The target is a four helix bundle protein from Bacteroidota.

Target sequence: MAFSNFKKWAAYAKSFKLATDIFRLSISFPKEEKYSLTDQVRRSSRSVCANLAEAFWKRRYPKHFVSKLTDCAGENAETQVWLDFALQSGYITEESHNALTRQAEEVGRLLTWMMNNPQQFELRK

Starting minibinder sequence: MSDREFDSLIAGAFNLASGLGTDEEAEEASALSARSWMGPISPEERDELIRRARAVRERVRRSR

Co-folded model of the target and the binder:
């Protein structure tokens, strides 16, 4: 049934790709960052996906659904902050930063649409 | 069309296609979304993205 599997959601697919791209890129980050920037950017980018899964089970209650999506938006914004620090610290190139930031912005637009159209995620049209 | 309306159209087409459409419709809408944030978009490309997003949304709606 449509919208019955959160893994098919556009926001989930795109945030999952972003999180896996960040993981792969962060493997080369300095060991000094292992429990700081690297840990934080991996945590925040993955949390977008986890909070989307939670939002799936809140669809019956639009205010709760939107509230959980706001959590997703917050984690997505936090991820962008960590990417900015990674650029400023010299851990990623400007090209990589641009590509990852554009992915995060897409996730943000998808989340915004979901928050503004919660009725589209109910089991009936 | 304003930038906000454009973003809403693209995001809406992708959200709807991924949840209600075929895999092909979802892939098309995903490509539109990816292109929409790849640097500057000429007025001609923007009009084409609008046309395609509307078409995907209509196909998904009609098939459901």

All structures and binding outcomes described here were computed, and none was measured.

The first design changed the binder's leucine 20 to phenylalanine, and predicted affinity improved. Leu20, in helix 1, had made no consistent contact with the target, whereas the larger aromatic ring rested against the target's Phe3. The binder's Arg64 also gained a hydrogen bond to the target's Gln120, so the benefit may have been partly indirect. This variant became the working design, the base for further mutation.

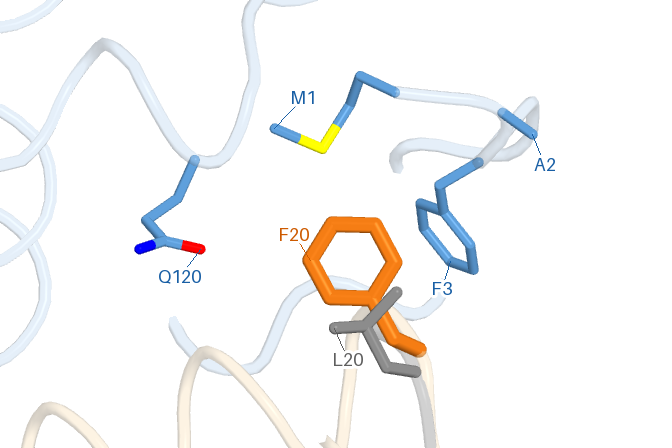
Leucine 20 to phenylalanine, with the old side chain in gray, the new one in orange, and the target's Met1, Ala2, Phe3 and Gln120 in blue. In every panel, a dashed line is a polar contact in that particular model; the description keeps to bonds found in a majority of the models.

With serine 30 changed to histidine, the next design was a weaker predicted binder than the working design. Ser30, in helix 2, had only grazed the target's Lys14, while histidine formed a hydrogen bond to it. That added bond did not explain the loss, and serine was retained.

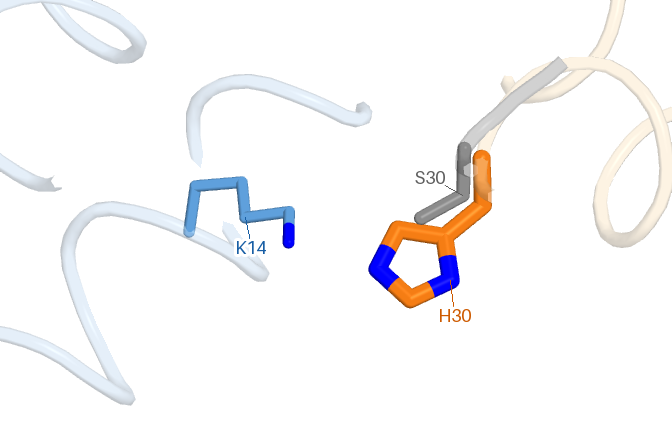
Serine 30 to histidine, shown with the target's Lys14.

Serine 18 to aspartate was assessed next, and its modelled binding was far weaker. Ser18, in helix 1, had nestled against the target's Trp9 and Ala10 and made a hydrogen bond to the Ala10 backbone. The variant could not be placed reliably on the target, so its contacts were unknown. A larger, charged group was plausibly hard to accommodate in so close a fit, and the mutation was dropped.

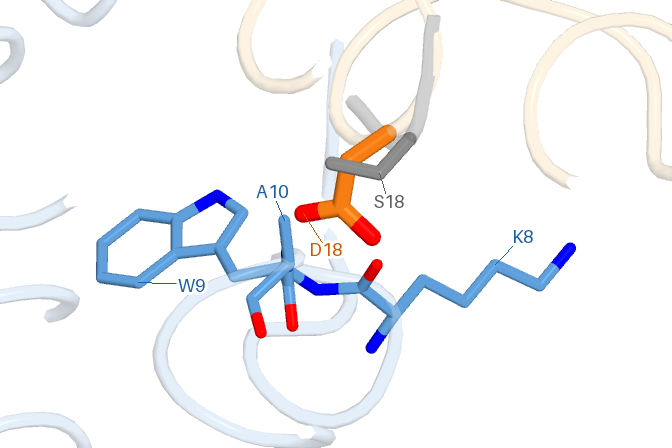
Serine 18 to aspartate, overlaid on the earlier design's pose, with the target's Lys8, Trp9 and Ala10.

The serine 33 to alanine design was predicted to lose a great deal of affinity. Ser33, in helix 2, had made a hydrogen bond to the target's Glu106, and alanine lacks the hydroxyl to do so. The interface may have depended on that bond at this stage, although the variant gave no trustworthy bound structure to check. The working design kept serine.

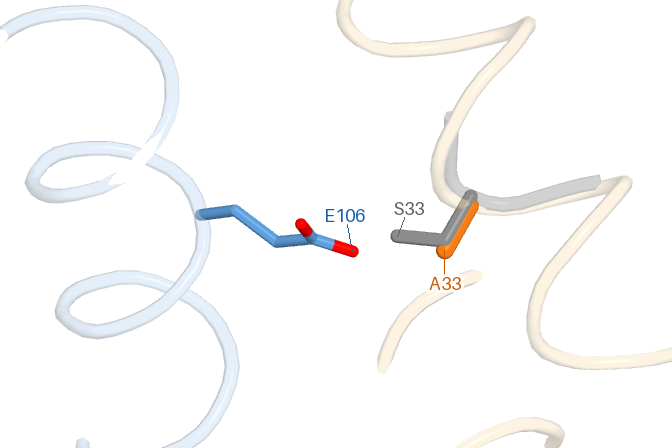
Serine 33 to alanine, overlaid on the earlier design's pose, with the target's Glu106.

Computed binding for alanine 34 to aspartate was tighter. Ala34, in helix 2, had only brushed the target's Glu106, while aspartate formed a salt bridge with the target's Lys14. Its negative charge also lay near that of Glu106, but the attraction apparently outweighed the repulsion. Asp34 joined the working design.

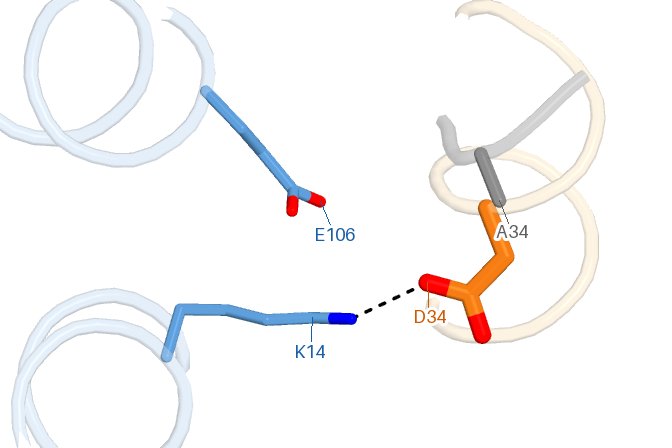
Alanine 34 to aspartate, shown with the target's Lys14 and Glu106.

With the binder carrying methionine 38 to serine, the modelled complex appeared more stable. Neither side chain at this loop position made lasting contact with the target. Elsewhere, the binder's Asp7 gained a salt bridge with the target's Arg109, and the binder's Trp37 lost contact with the target's Arg102. The benefit was probably indirect, perhaps a small adjustment in how the binder sat. Ser38 was carried forward.

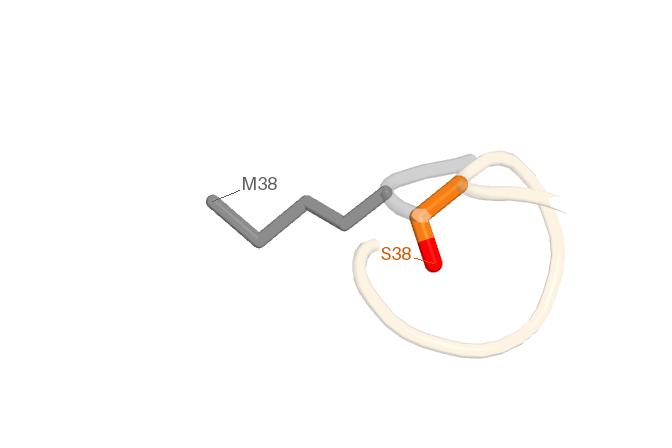
Methionine 38 to serine, with no target residue near enough to be drawn.

Changing aspartate 34 to tyrosine compromised predicted affinity. The neutral ring gave up the salt bridge to the target's Lys14 and only skimmed its Glu106, and the binder's Asp7 lost its bridge to the target's Arg109. The binder's Ala11, Asn15 and Trp37 gained packing against the target's Arg109, Phe121 and Arg102, respectively, but this seemingly could not replace the charge pairs. Asp34 stayed.

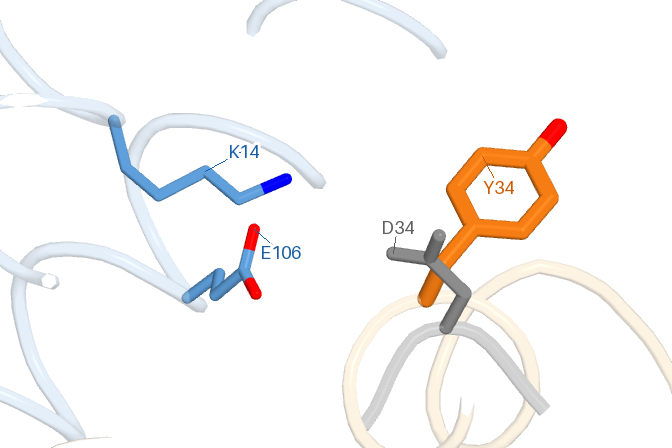
Aspartate 34 to tyrosine, shown with the target's Lys14 and Glu106.

As a variant of the current working design, serine 33 to alanine was a stronger predicted binder, and it was adopted. The hydrogen bond to the target's Glu106 disappeared with nothing in its place, so the contacts did not account for the gain. The same mutation had been very damaging before Asp34 and Ser38 were present. Perhaps the salt bridges acquired since then made the bond dispensable, letting alanine's preference for helices pay off. A mutation's effect can reverse when the surrounding sequence changes.

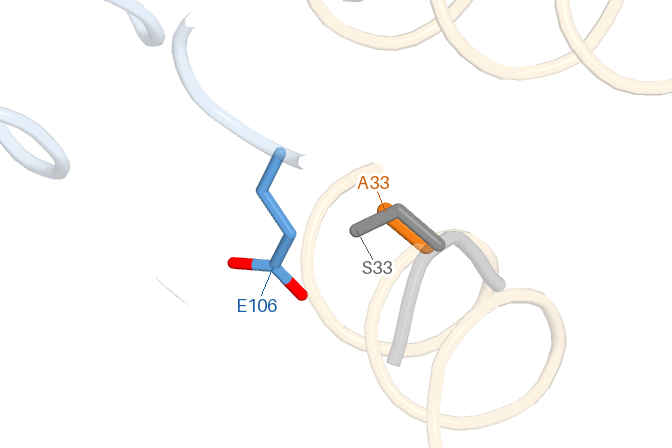
Serine 33 to alanine, shown with the target's Glu106.

The next design changed glycine 12 to tryptophan, and its predicted binding was far weaker than the working design's. Gly12, in helix 1, had scarcely reached the target's Trp113. The new ring packed against that residue, but the helix's other contacts rearranged. The binder's Ser8 gained a hydrogen bond to Trp113, its Ser18 gained one to the target's Lys8 backbone, and its Asn15 switched backbone partners from the target's Leu110 to Ala10. The binder's Asp7 and Ala11 also lost their packing against the target's Arg109 and Leu110, respectively. The bulk probably pushed the helix out of its seat, and glycine was kept.

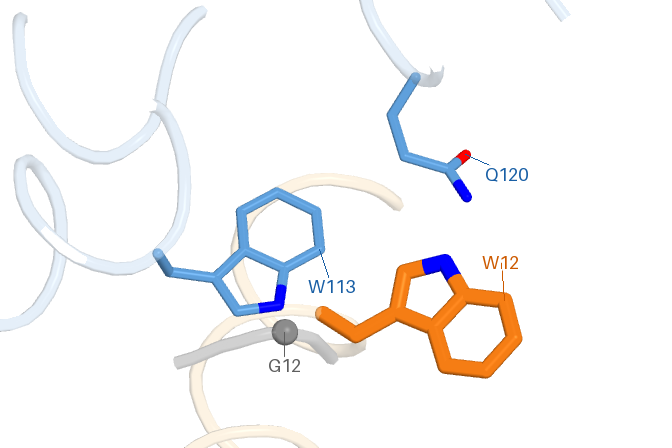
Glycine 12 to tryptophan, shown with the target's Trp113 and Gln120.

The serine 18 to glutamate design was expected to lose much of its affinity. Glutamate still touched the target's Ala10, but lost the backbone hydrogen bond there and the contact with Trp9. The binder's Asn15 lost its bond to the target's Leu110 backbone. The binder's Phe20, which by now lay against the target's Gln120 and Phe121, moved to Phe3. The longer side chain seemed to disturb the whole neighborhood, and it was not kept.

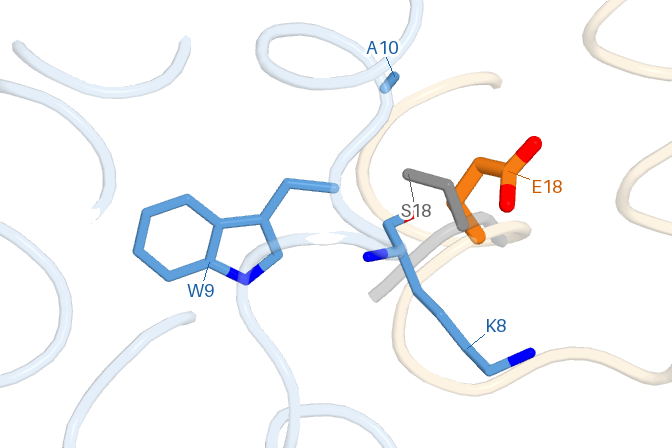
Serine 18 to glutamate, shown with the target's Lys8, Trp9 and Ala10.

For alanine 11 to phenylalanine, the computed result was much weaker binding. The small methyl group of Ala11, in helix 1, had fitted against the target's Leu110 and Trp113. The ring kept Leu110 but traded Trp113 for the target's Glu106 and Arg109, while the binder's Trp37 picked up the target's Glu105. The ring was probably too large for the space that alanine filled, so Ala11 remained.

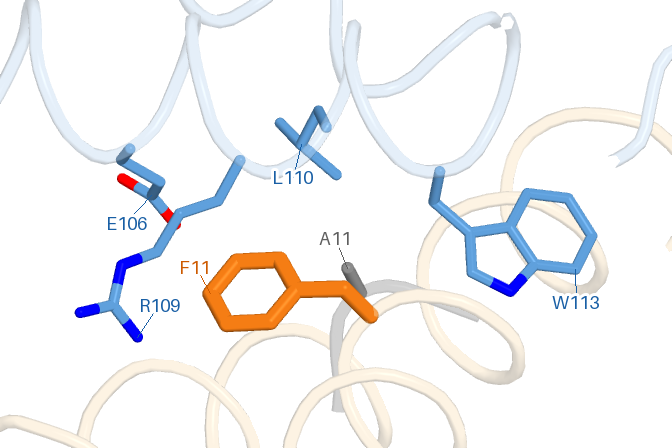
Alanine 11 to phenylalanine, shown with the target's Glu106, Arg109, Leu110 and Trp113.

Carrying aspartate 23 to glutamine in the binder, the predicted complex appeared about as stable as before. Asp23, in helix 2, had formed a salt bridge with the target's Lys8, and glutamine found no regular partner. That bridge apparently contributed little, as is common for charge pairs exposed to water. The working design was unchanged.

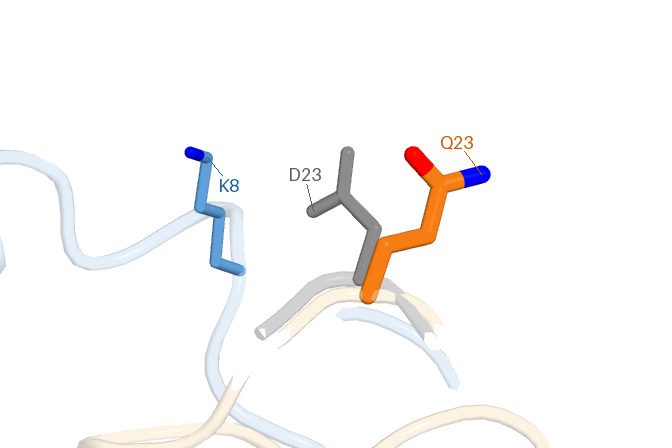
Aspartate 23 to glutamine, shown with the target's Lys8.

Predicted affinity fell with aspartate 7 to proline. Asp7, in helix 1, had both packed against the target's Arg109 and formed a salt bridge with it, and proline did neither. The target's Leu110 also lost contact with the binder's Ala11 and met its Trp37 instead. Besides removing the charge, proline may have distorted the helix, since it cannot donate a backbone hydrogen bond. Asp7 was retained.

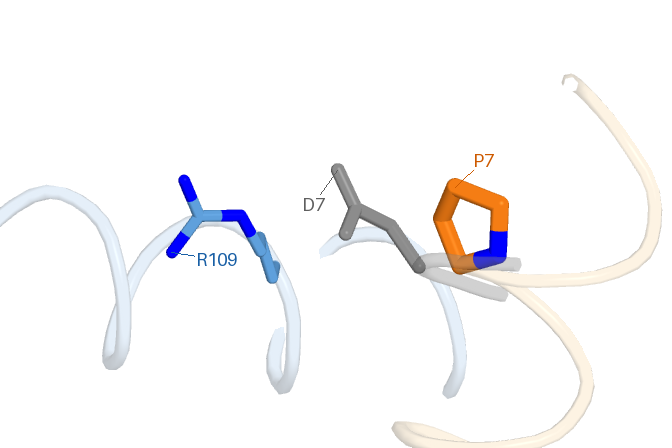
Aspartate 7 to proline, shown with the target's Arg109.

As a variant of the working design, serine 18 to alanine was predicted to bind about equally well. Alanine preserved the packing against the target's Trp9 and Ala10 without the hydrogen bond to the Ala10 backbone, and the binder's Trp37 gained contact with the target's Leu110. This suggested that small size mattered more here than the hydroxyl. With no clear gain, serine stayed.

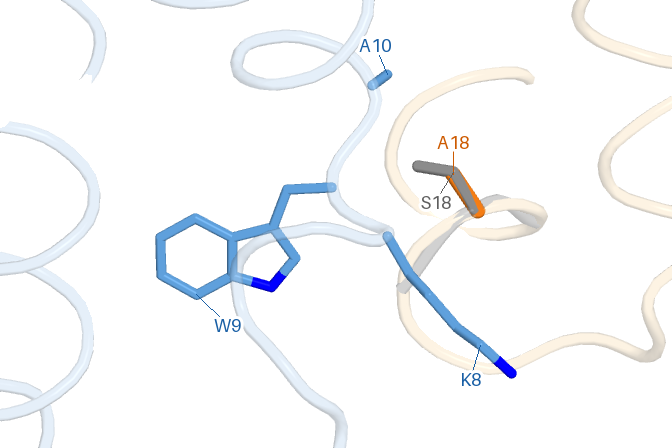
Serine 18 to alanine, shown with the target's Lys8, Trp9 and Ala10.

Serine 18 to leucine was then assessed, and its computed binding was far weaker. Of serine's contacts, leucine kept only the packing against the target's Ala10. The binder's Asn15 lost its bond to the target's Leu110 backbone, its Phe20 left the target's Gln120 and Phe121 for Ala2, and its Trp37 gained contact with Leu110. Because uncharged leucine fared like aspartate and glutamate while alanine was tolerated, crowding was the likeliest common cause. The mutation was set aside.

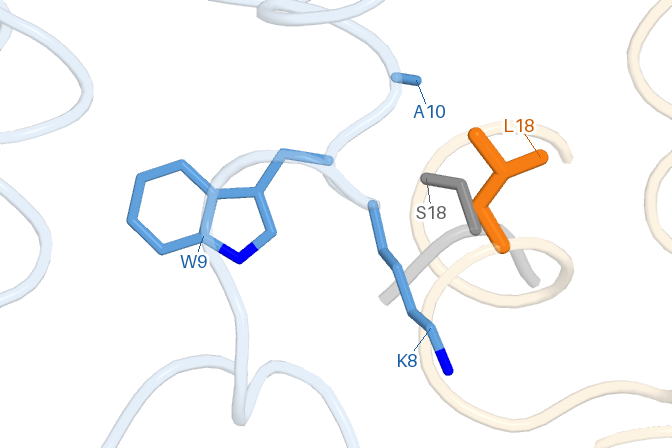
Serine 18 to leucine, shown with the target's Lys8, Trp9 and Ala10.

The aspartate 23 to glutamate design was predicted to keep roughly the same affinity. Although glutamate preserved the negative charge, it did not maintain the salt bridge to the target's Lys8. This again suggested that the bridge was dispensable, and the working design stood.

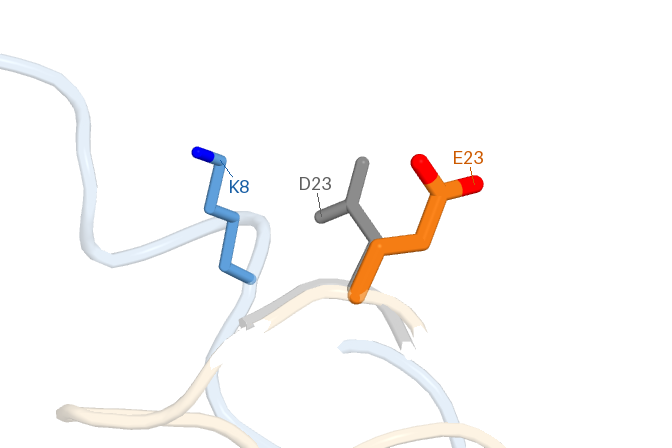
Aspartate 23 to glutamate, shown with the target's Lys8.

Computed binding for leucine 16 to isoleucine was essentially unaltered. Both side chains lay against the target's Trp113 and Gln120 from helix 1. They are equally large and differ in branching, which this patch seemed to tolerate. Leu16 was kept.

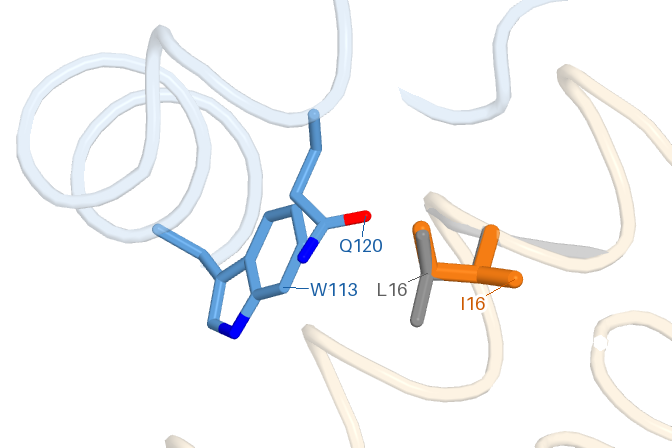
Leucine 16 to isoleucine, shown with the target's Trp113 and Gln120.

With the binder's aspartate 23 changed to methionine, the modelled complex looked about as stable as that of the working design. The salt bridge to the target's Lys8 was lost, and methionine made no persistent contact. Polar, acidic and hydrophobic replacements had now all made little difference here, and Asp23 remained.

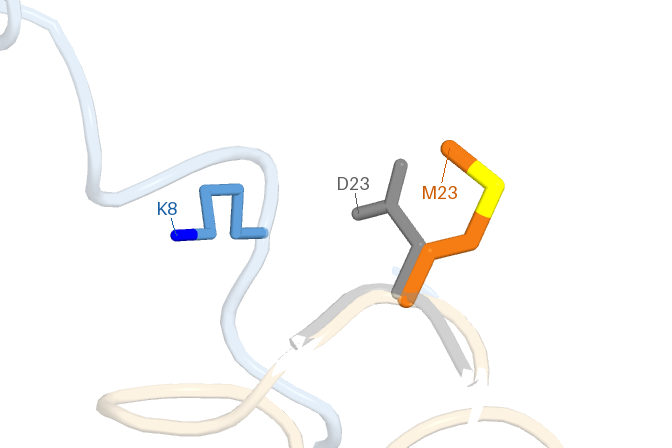
Aspartate 23 to methionine, shown with the target's Lys8.

Predicted affinity for serine 8 to aspartate was about unchanged. Either residue at this helix 1 position made only glancing contact with the target's Trp113, so the added charge probably stayed in water. The mutation was not adopted.

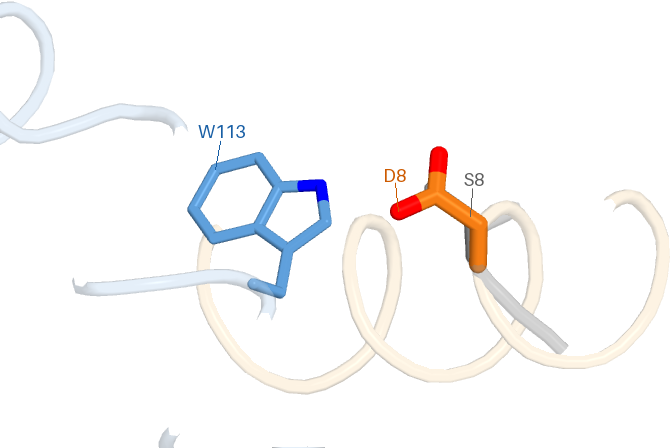
Serine 8 to aspartate, shown with the target's Trp113.

The best design overall combined leucine 20 to phenylalanine, serine 33 to alanine, alanine 34 to aspartate and methionine 38 to serine. It was predicted to bind far better than the starting design, and its interface was modelled with confidence.

Final sequence: MSDREFDSLIAGAFNLASGFGTDEEAEEASALADRSWSGPISPEERDELIRRARAVRERVRRSR

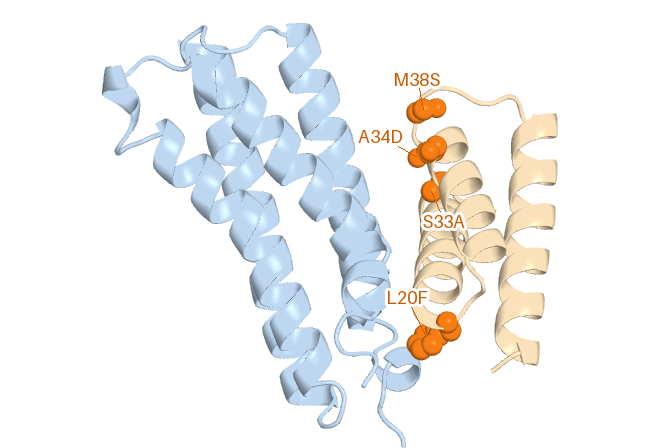
The whole final complex, with the target in pale blue, the binder in pale orange and the side chains that differ from the start as orange spheres.

Taken together, the predictions favored a binder whose helix 1 lay close against the target, with small residues where the fit seemed tight. These were alanine at 11 against the target's Leu110 and Trp113, glycine at 12 beside Trp113, and serine or alanine at 18 against the target's Trp9 and Ala10. Larger hydrophobic side chains suited position 16, where leucine or isoleucine met the target's Trp113 and Gln120, and position 20, where phenylalanine met Gln120 and Phe121.

Several other binder residues shared the interface but were never varied. Phe14 rested on the target's Ala10, Lys14 and Leu110, and Trp37 on its Glu106 and Arg109, while Asn15 and Arg64 made hydrogen bonds to the target's Leu110 backbone and Gln120, respectively.

The predictions also favored aspartates at binder positions 7 and 34, paired with the target's Arg109 and Lys14, and serine at 38. Alanine at 33 was preferred only in the design that already held Asp34 and Ser38, while positions 8 and 23 tolerated the replacements tried. The changes predicted to be worth avoiding were proline at 7, histidine at 30, tyrosine at 34 and, above all, added bulk at 11, 12 or 18.